# A nanobody against the HicA toxin

## The starting design and its binding site

The starting design was a 125-residue nanobody modelled against HicA, the toxin of a Bacteroidota toxin-antitoxin system.

Target sequence: MIKNTSIFLSKVEDIFSEAGYTLRYEKGNFKAGYCLLKDTKVVIVNKYFNTENRIHCLIDLIKALEIDPKRLSEKSQKLLNEIFN

Starting design: EVQLVESGGGLVEAGGSLRLSCVASGLTGSGYAGAWFRQVPGQEREFVSHISRSGKLTYYADSVKGRFTISRDNAKNAMYLQMNELKPDDTAVYYCAAYVLIPVSGGMYFVRTFWGQGTQVTVSS

Folding the sequences together gives this model.
């Protein structure tokens, strides 16, 4: 598969964990499939999303957030740079 | 409604410089992270540069590192792309993008991406 895998999703999730976010998958009818609670660093992704859609929404959120690469492991720093390219 | 308007494109000789501007209107709340992309007809839209909401974090495609500089002026809701040492290969339509946190109830947000209309940059040899 040249698109998205559960292994890649796990690596993207690690960026959030290392940056101090709590990531949850919850059932709901929310359109965007994710929410960020102000000042609490909680990310909620729609549990009905498949792997590809989970990756897409998490990457969009990474691009919108102010994630400090200095808080990340070397593997996660490399992935962060790859996400932008 | 968030709207992005690019300006500053044009025709320039190789080795020259241009400064692109992208002004955002309709922003509410927490601001936006900004980006520039470019597209040549028949090709996919290519990443050029990204700037975080605070402006402290910037990213560049390898092809433009050292020649292009992204910046922002939050008082004007504007971001800029300074393009130096332009090459014919830089010819493209340049689009700005904004990744905006949109507030919903309960103090929550979701991310939306907004795009500008594009501005043509043409670099003659």
């Amino acid at each position: 598969m040249i698109k998205n895998t559960s292994i890649f999703l796990s690596k993207v999730e690690d960026i959030f964990s290392e940056a101090g976010y709590t990531l949850r998958y919850e059932k709901g009818n929310f359109k965007a499939g994710y929410c960020l609670l102000k000042d609490t660093k909680v990310v909620i992704v729609n549990k009905y999303f498949n792997t590809e859609n989970r990756i897409h929404c998490l990457i969009d959120l990474i691009k919108a957030l102010e994630i400090d690469p200095k808080r990340l492991s070397e593997k996660s720093q490399k992935l962060l740079n790859e996400i932008f390219n | 409604e968030v709207q992005l308007v690019e300006s500053g494109g044009g025709l320039v000789e190789a080795g020259g410089s241009l400064r692109l501007s992208c002004v955002a209107s309709g922003l509410t709340g927490s601001g936006y992270a900004g980006a520039w992309f470019r597209q040549v007809p028949g090709q996919e839209r290519e990443f050029v540069s990204h700037i975080s909401r605070s402006g402290k974090l910037t990213y560049y495609a390898d092809s433009v590192k050292g020649r292009f500089t992204i910046s922002r002026d939050n008082a004007k809701n504007a971001m800029y792309l300074q393009m130096n040492e332009l090459k014919p290969d830089d010819t493209a339509v340049y689009y700005c993008a904004a990744y905006v946190l949109i507030p919903v109830s309960g103090g929550m947000y979701f991310v939306r991406t907004f795009w500008g209309q594009g501005t043509q940059v043409t670099v003659s040899s």

All structures here were modelled, and every binding effect is a prediction, not a measurement. Residues are numbered sequentially along each chain, without an antibody scheme.

In the binder's CDR2, S52, R53 and S54 hydrogen-bonded to target E66, H50 bonded to the backbone of target K63, and L57 rested on target P69. Binder Y59 and framework F47 lay against target F84. CDR3 ran along the target's A32 to K38 stretch, making backbone hydrogen bonds, while its Y99 and V111 met the target helix around A64.

Each variant was built on and compared with the reference, meaning the best design up to that point.

## The CDR2 turn and the CDR3 strand

So here's the deal with the S54N+L101S variant: it was predicted to bind the target worse. N54 kept the backbone hydrogen bond to target E66 but lost the side-chain one, and binder S52 lost its bond too. S101 traded packing against target L36 for a hydrogen bond to target Y34. Neither that bond nor a new salt bridge from binder R53 to E66 appeared to compensate.

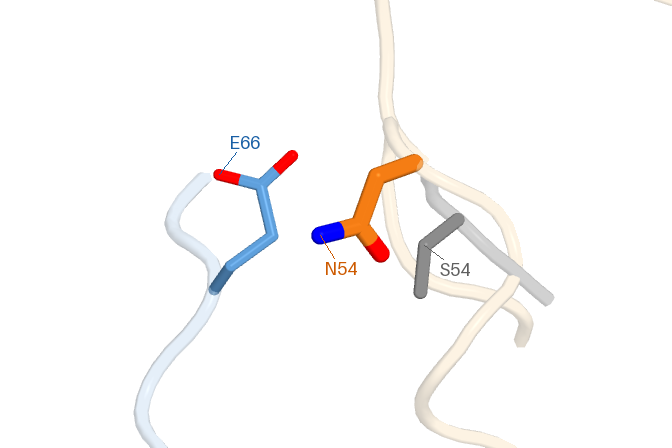
S54N beside target E66, with the old side chain gray, the new one orange and the target residue blue. The close-ups each come from a single predicted structure, whose polar contacts are dashed; a bond that most other predictions lack is treated as absent in the text.

Versus the reference, S52A+L57G was predicted to be the weaker binder. Alanine lacked the hydroxyl that had bonded to target E66, and glycine left nothing to cover target P69. Binder H50 also lost its packing against target K63. Any of these losses could have contributed.

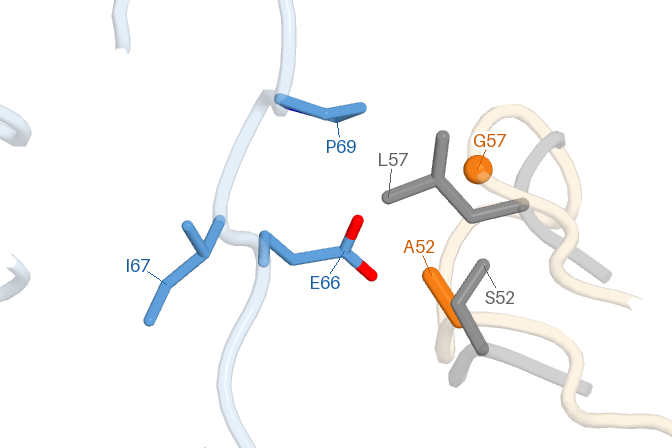
S52A+L57G with target E66, I67 and P69.

The computed outcome of H50A+V111N was a less stable complex. A50 still touched target F84 but could not bond to the target's K63 backbone. Valine had nestled among target Y34, D60, L61 and A64, whereas asparagine met only D60, suggesting a poor match between a polar amide and this largely nonpolar site.

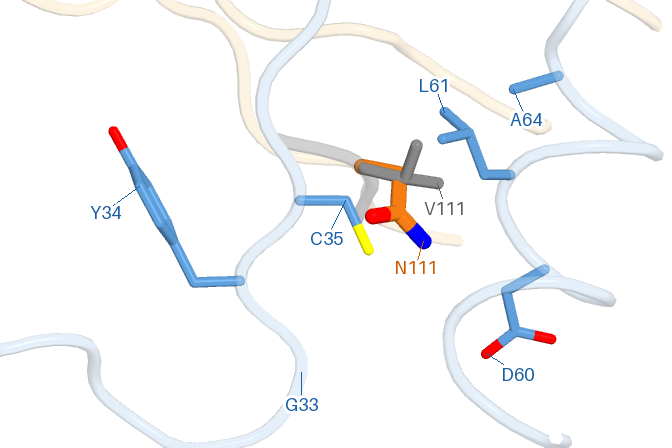
V111N among target Y34, D60, L61 and A64.

In the computational screen, G107P+F110L was predicted to leave binding about unchanged, and it was not kept. Proline, which has no backbone NH, gave up the hydrogen bond with target K38 and leaned on target L37 instead. The phenylalanine had covered target A32 and Y34, while leucine only grazed Y34. These contacts seemed dispensable or replaceable.

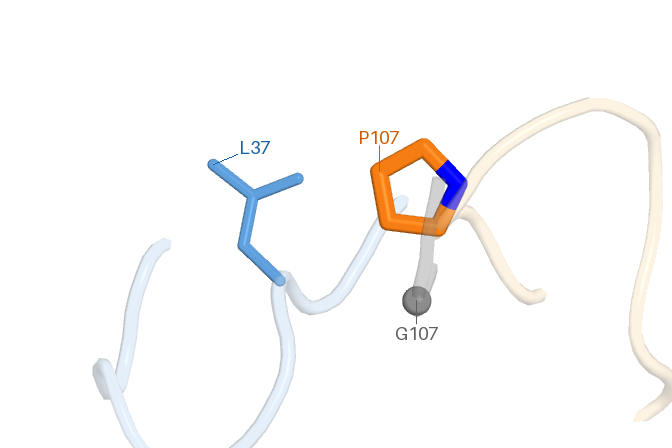
G107P next to target L37.

Within the binding region, S52A+L101G disfavored binding in the model. The serine's bond to target E66 disappeared again, and G101 no longer reached target L36. Binder Y109 also lost its backbone pairing with L36, so the leucine at 101 may have helped hold CDR3 against the target.

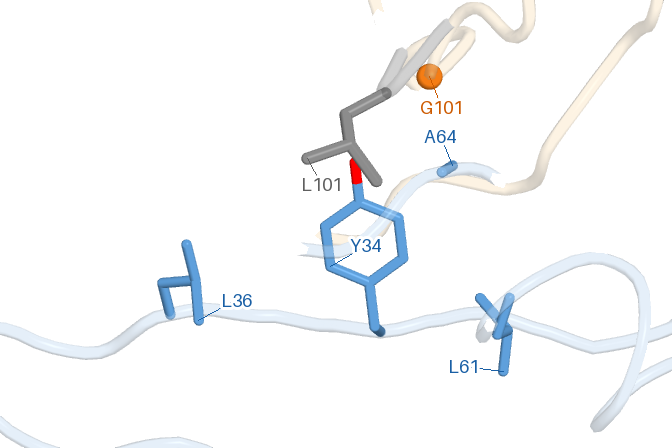
L101G with target Y34, L36, L61 and A64.

As a result of S52I+Y109I, predicted affinity decreased sharply. I109 retained the backbone bond to target L36 and the contact with target K38. I52, however, put a branched hydrocarbon against target E66 in place of a hydrogen bond. Crowding a carboxylate this way was a plausible cost, though the substitutions were not tested separately.

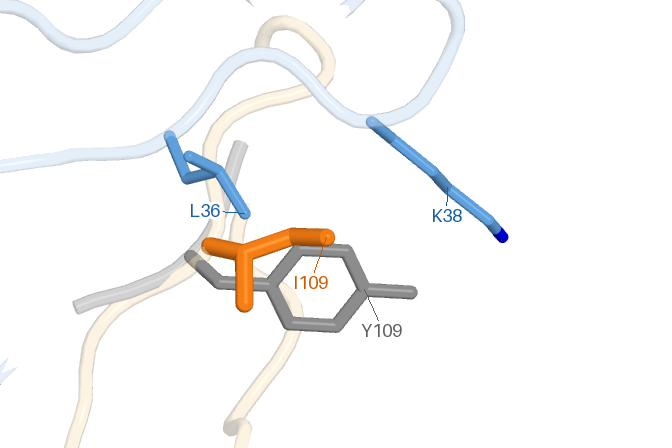
Y109I beside target L36 and K38.

With L57K+Y109V, the modelled result was much worse binding. The residues replaced had contacted target P69 (from L57) and target L36 and K38 (from Y109). The variant could not be placed reliably on the target, so there were no new contacts to explain the drop.

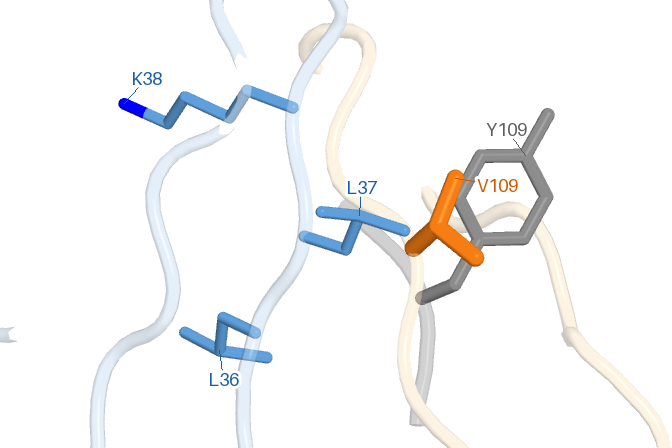
Y109V with target L36, L37 and K38.

## The target helices and the neighboring strand

Against the reference, Y59W+V111P was predicted to be the stronger binder, and it replaced the starting design. Tyrosine had touched only target F84, whereas the larger indole also reached target P69 and L80 and hydrogen-bonded to target N81. P111 stayed against target D60 and L61 but surrendered the backbone bond to target Y34, and binder H50 lost its bond to target K63. The tryptophan's wider coverage may have outweighed those losses, or proline may have helped by stiffening CDR3.

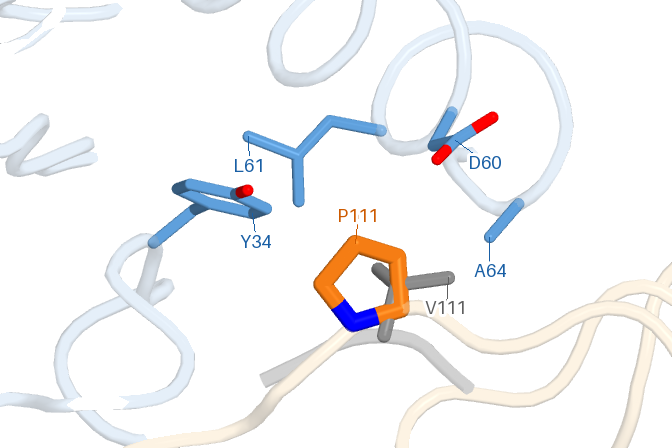
V111P among target Y34, D60, L61 and A64.

The computed outcome of V100A+I102L was a more stable complex, which became the reference. Neither original CDR3 residue had held a consistent target contact. Afterward, A100 merely brushed target A64 and L102 remained unengaged, so direct contacts explained little. Binder Y109 gained packing against target Y34, suggesting that the loop had settled differently. In this reference, the Y109 backbone paired with target Y34, where it had originally paired with L36.

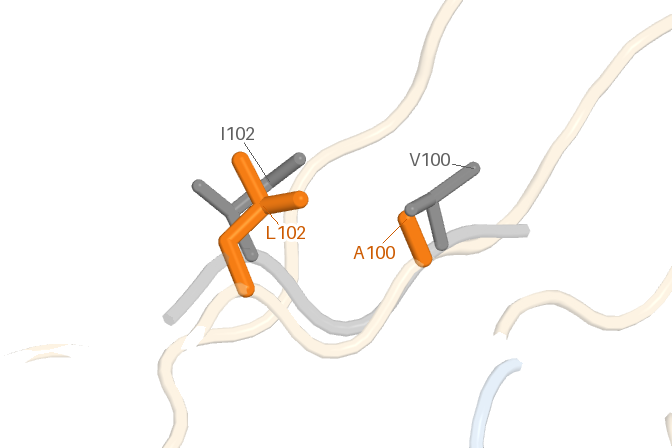
V100A+I102L, with no target residue near enough to draw.

In the screen, Y109W+P111S was predicted to weaken binding. W109 paired with target L36 in place of Y34, and S111 kept target L61 but lost D60. Binder M108 came away from target G33 and I44, as did binder F110 from target F30. A bulkier ring, a more flexible backbone or both may have shifted the strand.

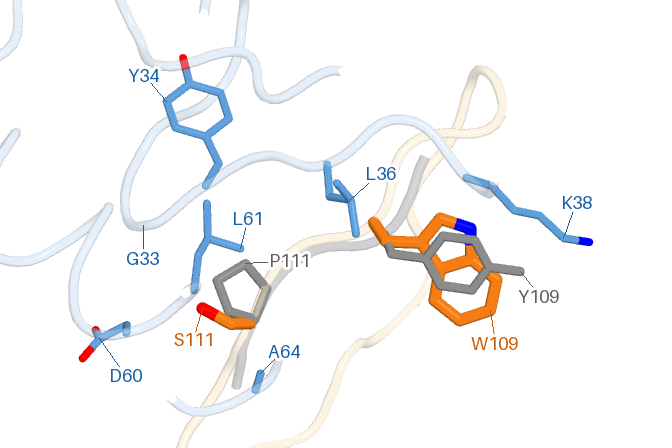
Y109W+P111S with target Y34, L36, K38, D60 and L61.

## Around target E66 and A64

At the interface, S54G+Y99W strongly disfavored predicted binding. Glycine removed a side-chain hydrogen bond to target E66, and binder R53 lost its backbone bond to the same residue. W99 touched target K63 and A64, as tyrosine had. A loosened CDR2 turn was a likely cause, although the larger ring might also have displaced its neighbors.

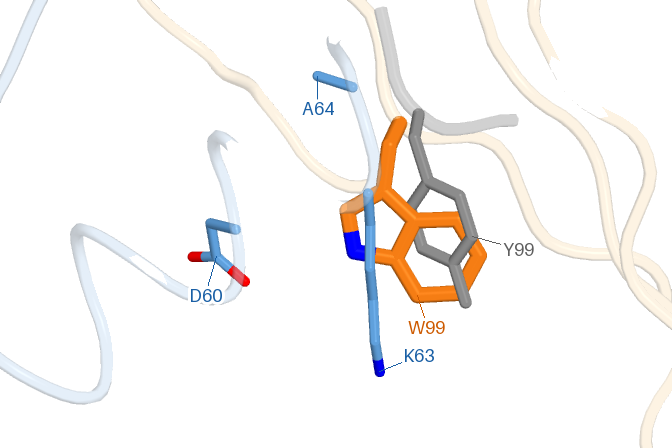
Y99W near target D60, K63 and A64.

Following S54A+G107I, computed affinity fell steeply. Alanine made neither of the serine's hydrogen bonds to target E66. I107 settled against target C35 and L37, where glycine had made only glancing contacts. That extra nonpolar packing apparently could not make up for the weakened polar network.

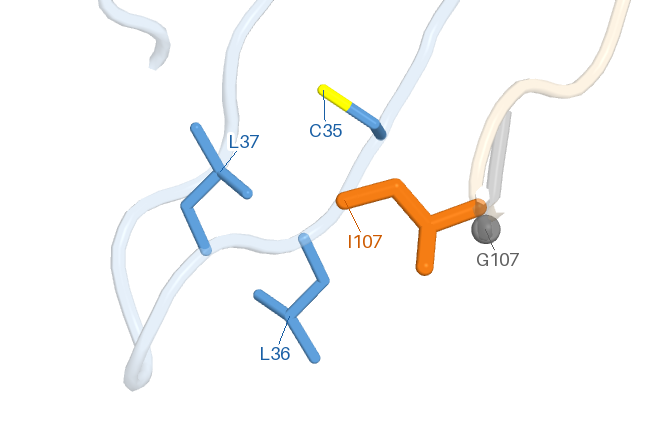
G107I alongside target C35, L36 and L37.

As for the S54R+L101I variant, it bound far worse in the model. Despite its complementary charge, arginine formed no salt bridge with target E66 and kept only the backbone hydrogen bond and some packing. I101 added target L36 and L65 to its A64 contact, but binder W59 lost target P69 and binder Y109 lost its packing against target Y34. A short, well-placed hydroxyl seemed to suit E66 better than a long cation.

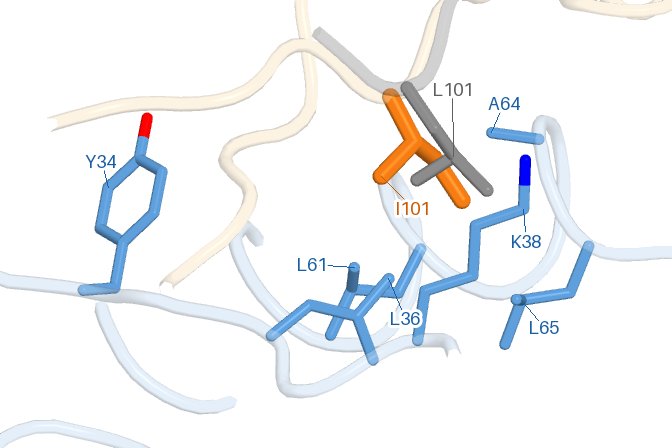
L101I with target Y34, L36, A64 and L65.

Versus the reference, A100L+P111Y was predicted to be much the weaker binder. L100 found no lasting target contact. Y111 reached target Y34 and C57 as well as D60 and L61, but binder Y109 lost both its backbone bond and its packing with Y34. The large ring at 111 may have pried the neighboring strand off the target.

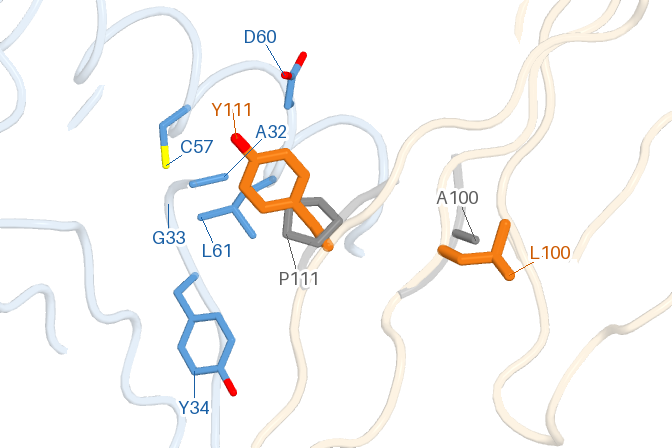
A100L+P111Y with target Y34, C57, D60 and L61.

The modelled outcome of R53Q+L57N was a stabilized complex, and it became the reference. Q53 preserved the backbone bond to target E66, and N57 still lay against target P69. The gains appeared elsewhere, as binder A33 regained contact with target A64 and binder W59 with target L80. The neutral amides may have let the binder seat more closely, but their own contacts did not explain the improvement.

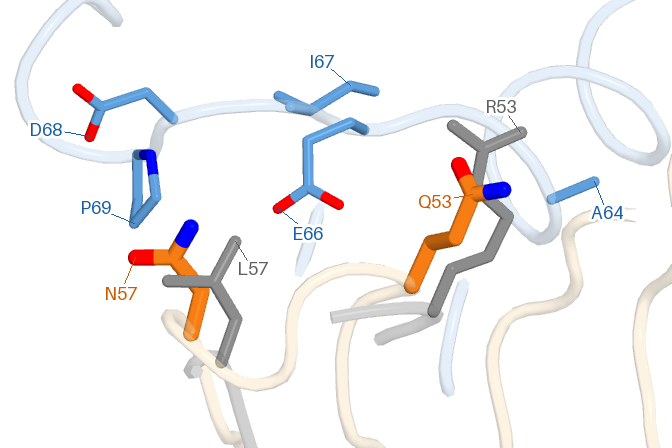
R53Q+L57N near target A64, E66, D68 and P69.

## CDR1 and the adjoining loops

In the computational screen, G31N+M108L was predicted to leave binding essentially as it was, and the reference stood. Position 31 in CDR1 had no persistent target contact before or after. L108 kept target G33 and C35 and exchanged target I44 for Y34, consistent with one nonpolar side chain standing in for another.

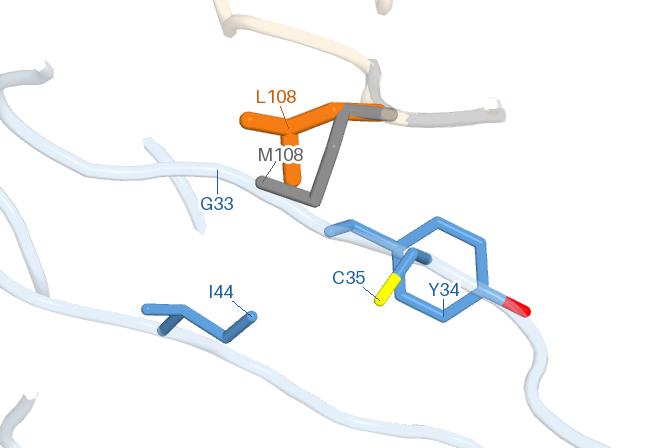
M108L with target G33, Y34, C35 and I44.

Within CDR3, M108L+F110V had a roughly neutral influence on predicted binding and was not carried forward. L108 lay against target G33 and Y34. Phenylalanine had covered target F30, A32 and G33, while valine only skimmed the last two. As with F110L, the ring seemed unnecessary, though a new hydrogen bond from binder N57 to target E66 may have offset its loss.

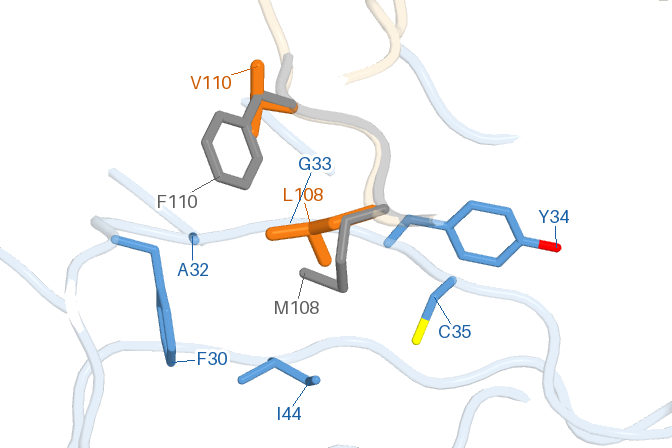
M108L+F110V with target F30, A32, G33, Y34, C35 and I44.

As a result of A33W+S52H, expected affinity decreased greatly. Binder A33 had sat against target A64, and S52 had bonded to target E66. The variant gave no dependable binding geometry, so crowding by two rings at these formerly small positions remained only a possible explanation.

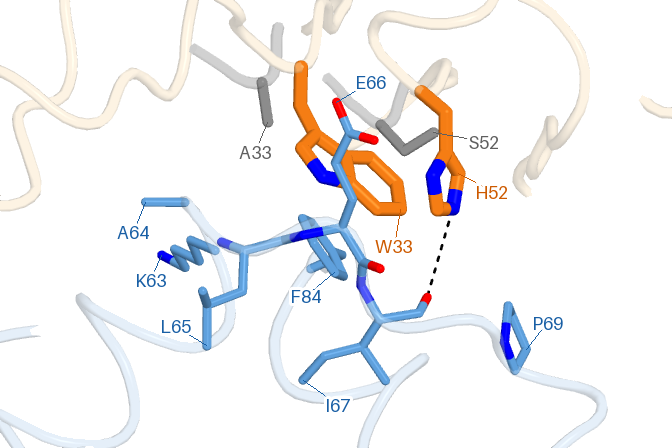
A33W+S52H with target K63, A64, E66 and F84.

## The whole interface

The best design carried R53Q+L57N+Y59W+V100A+I102L+V111P. It was predicted to bind far better than the start, and its interface was modelled with confidence.

Final design: EVQLVESGGGLVEAGGSLRLSCVASGLTGSGYAGAWFRQVPGQEREFVSHISQSGKNTWYADSVKGRFTISRDNAKNAMYLQMNELKPDDTAVYYCAAYALLPVSGGMYFPRTFWGQGTQVTVSS

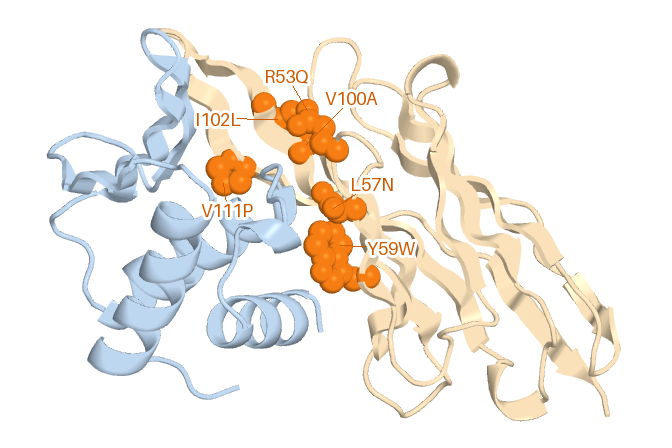
The final complex, with the target pale blue, the binder pale orange and side chains that differ from the start as orange spheres.

Because substitutions came in pairs, preferences at single positions are inferences. The predictions most consistently favored small hydrogen-bond donors around target E66. Every variant that replaced binder S52 or S54 fared worse, whether the new residue was smaller, nonpolar, polar or charged. Nearby, they favored the neutral amides Q53 and N57 together.

On the target helices, the predictions favored a broad aromatic at binder 59, spanning target P69, L80, N81 and F84, combined with a compact proline at binder 111 against target D60 and L61. In CDR3 they favored A100 with L102, leucine at 101, and tyrosine at 109 with its backbone paired to target Y34. Binder positions 108 and 110 tolerated the other nonpolar side chains tried.

The models argued against removing the serine hydroxyls, putting polar or bulky residues at binder 111, enlarging binder 33 and 52 together, and gaining side-chain contacts at the expense of backbone pairing with the target strand.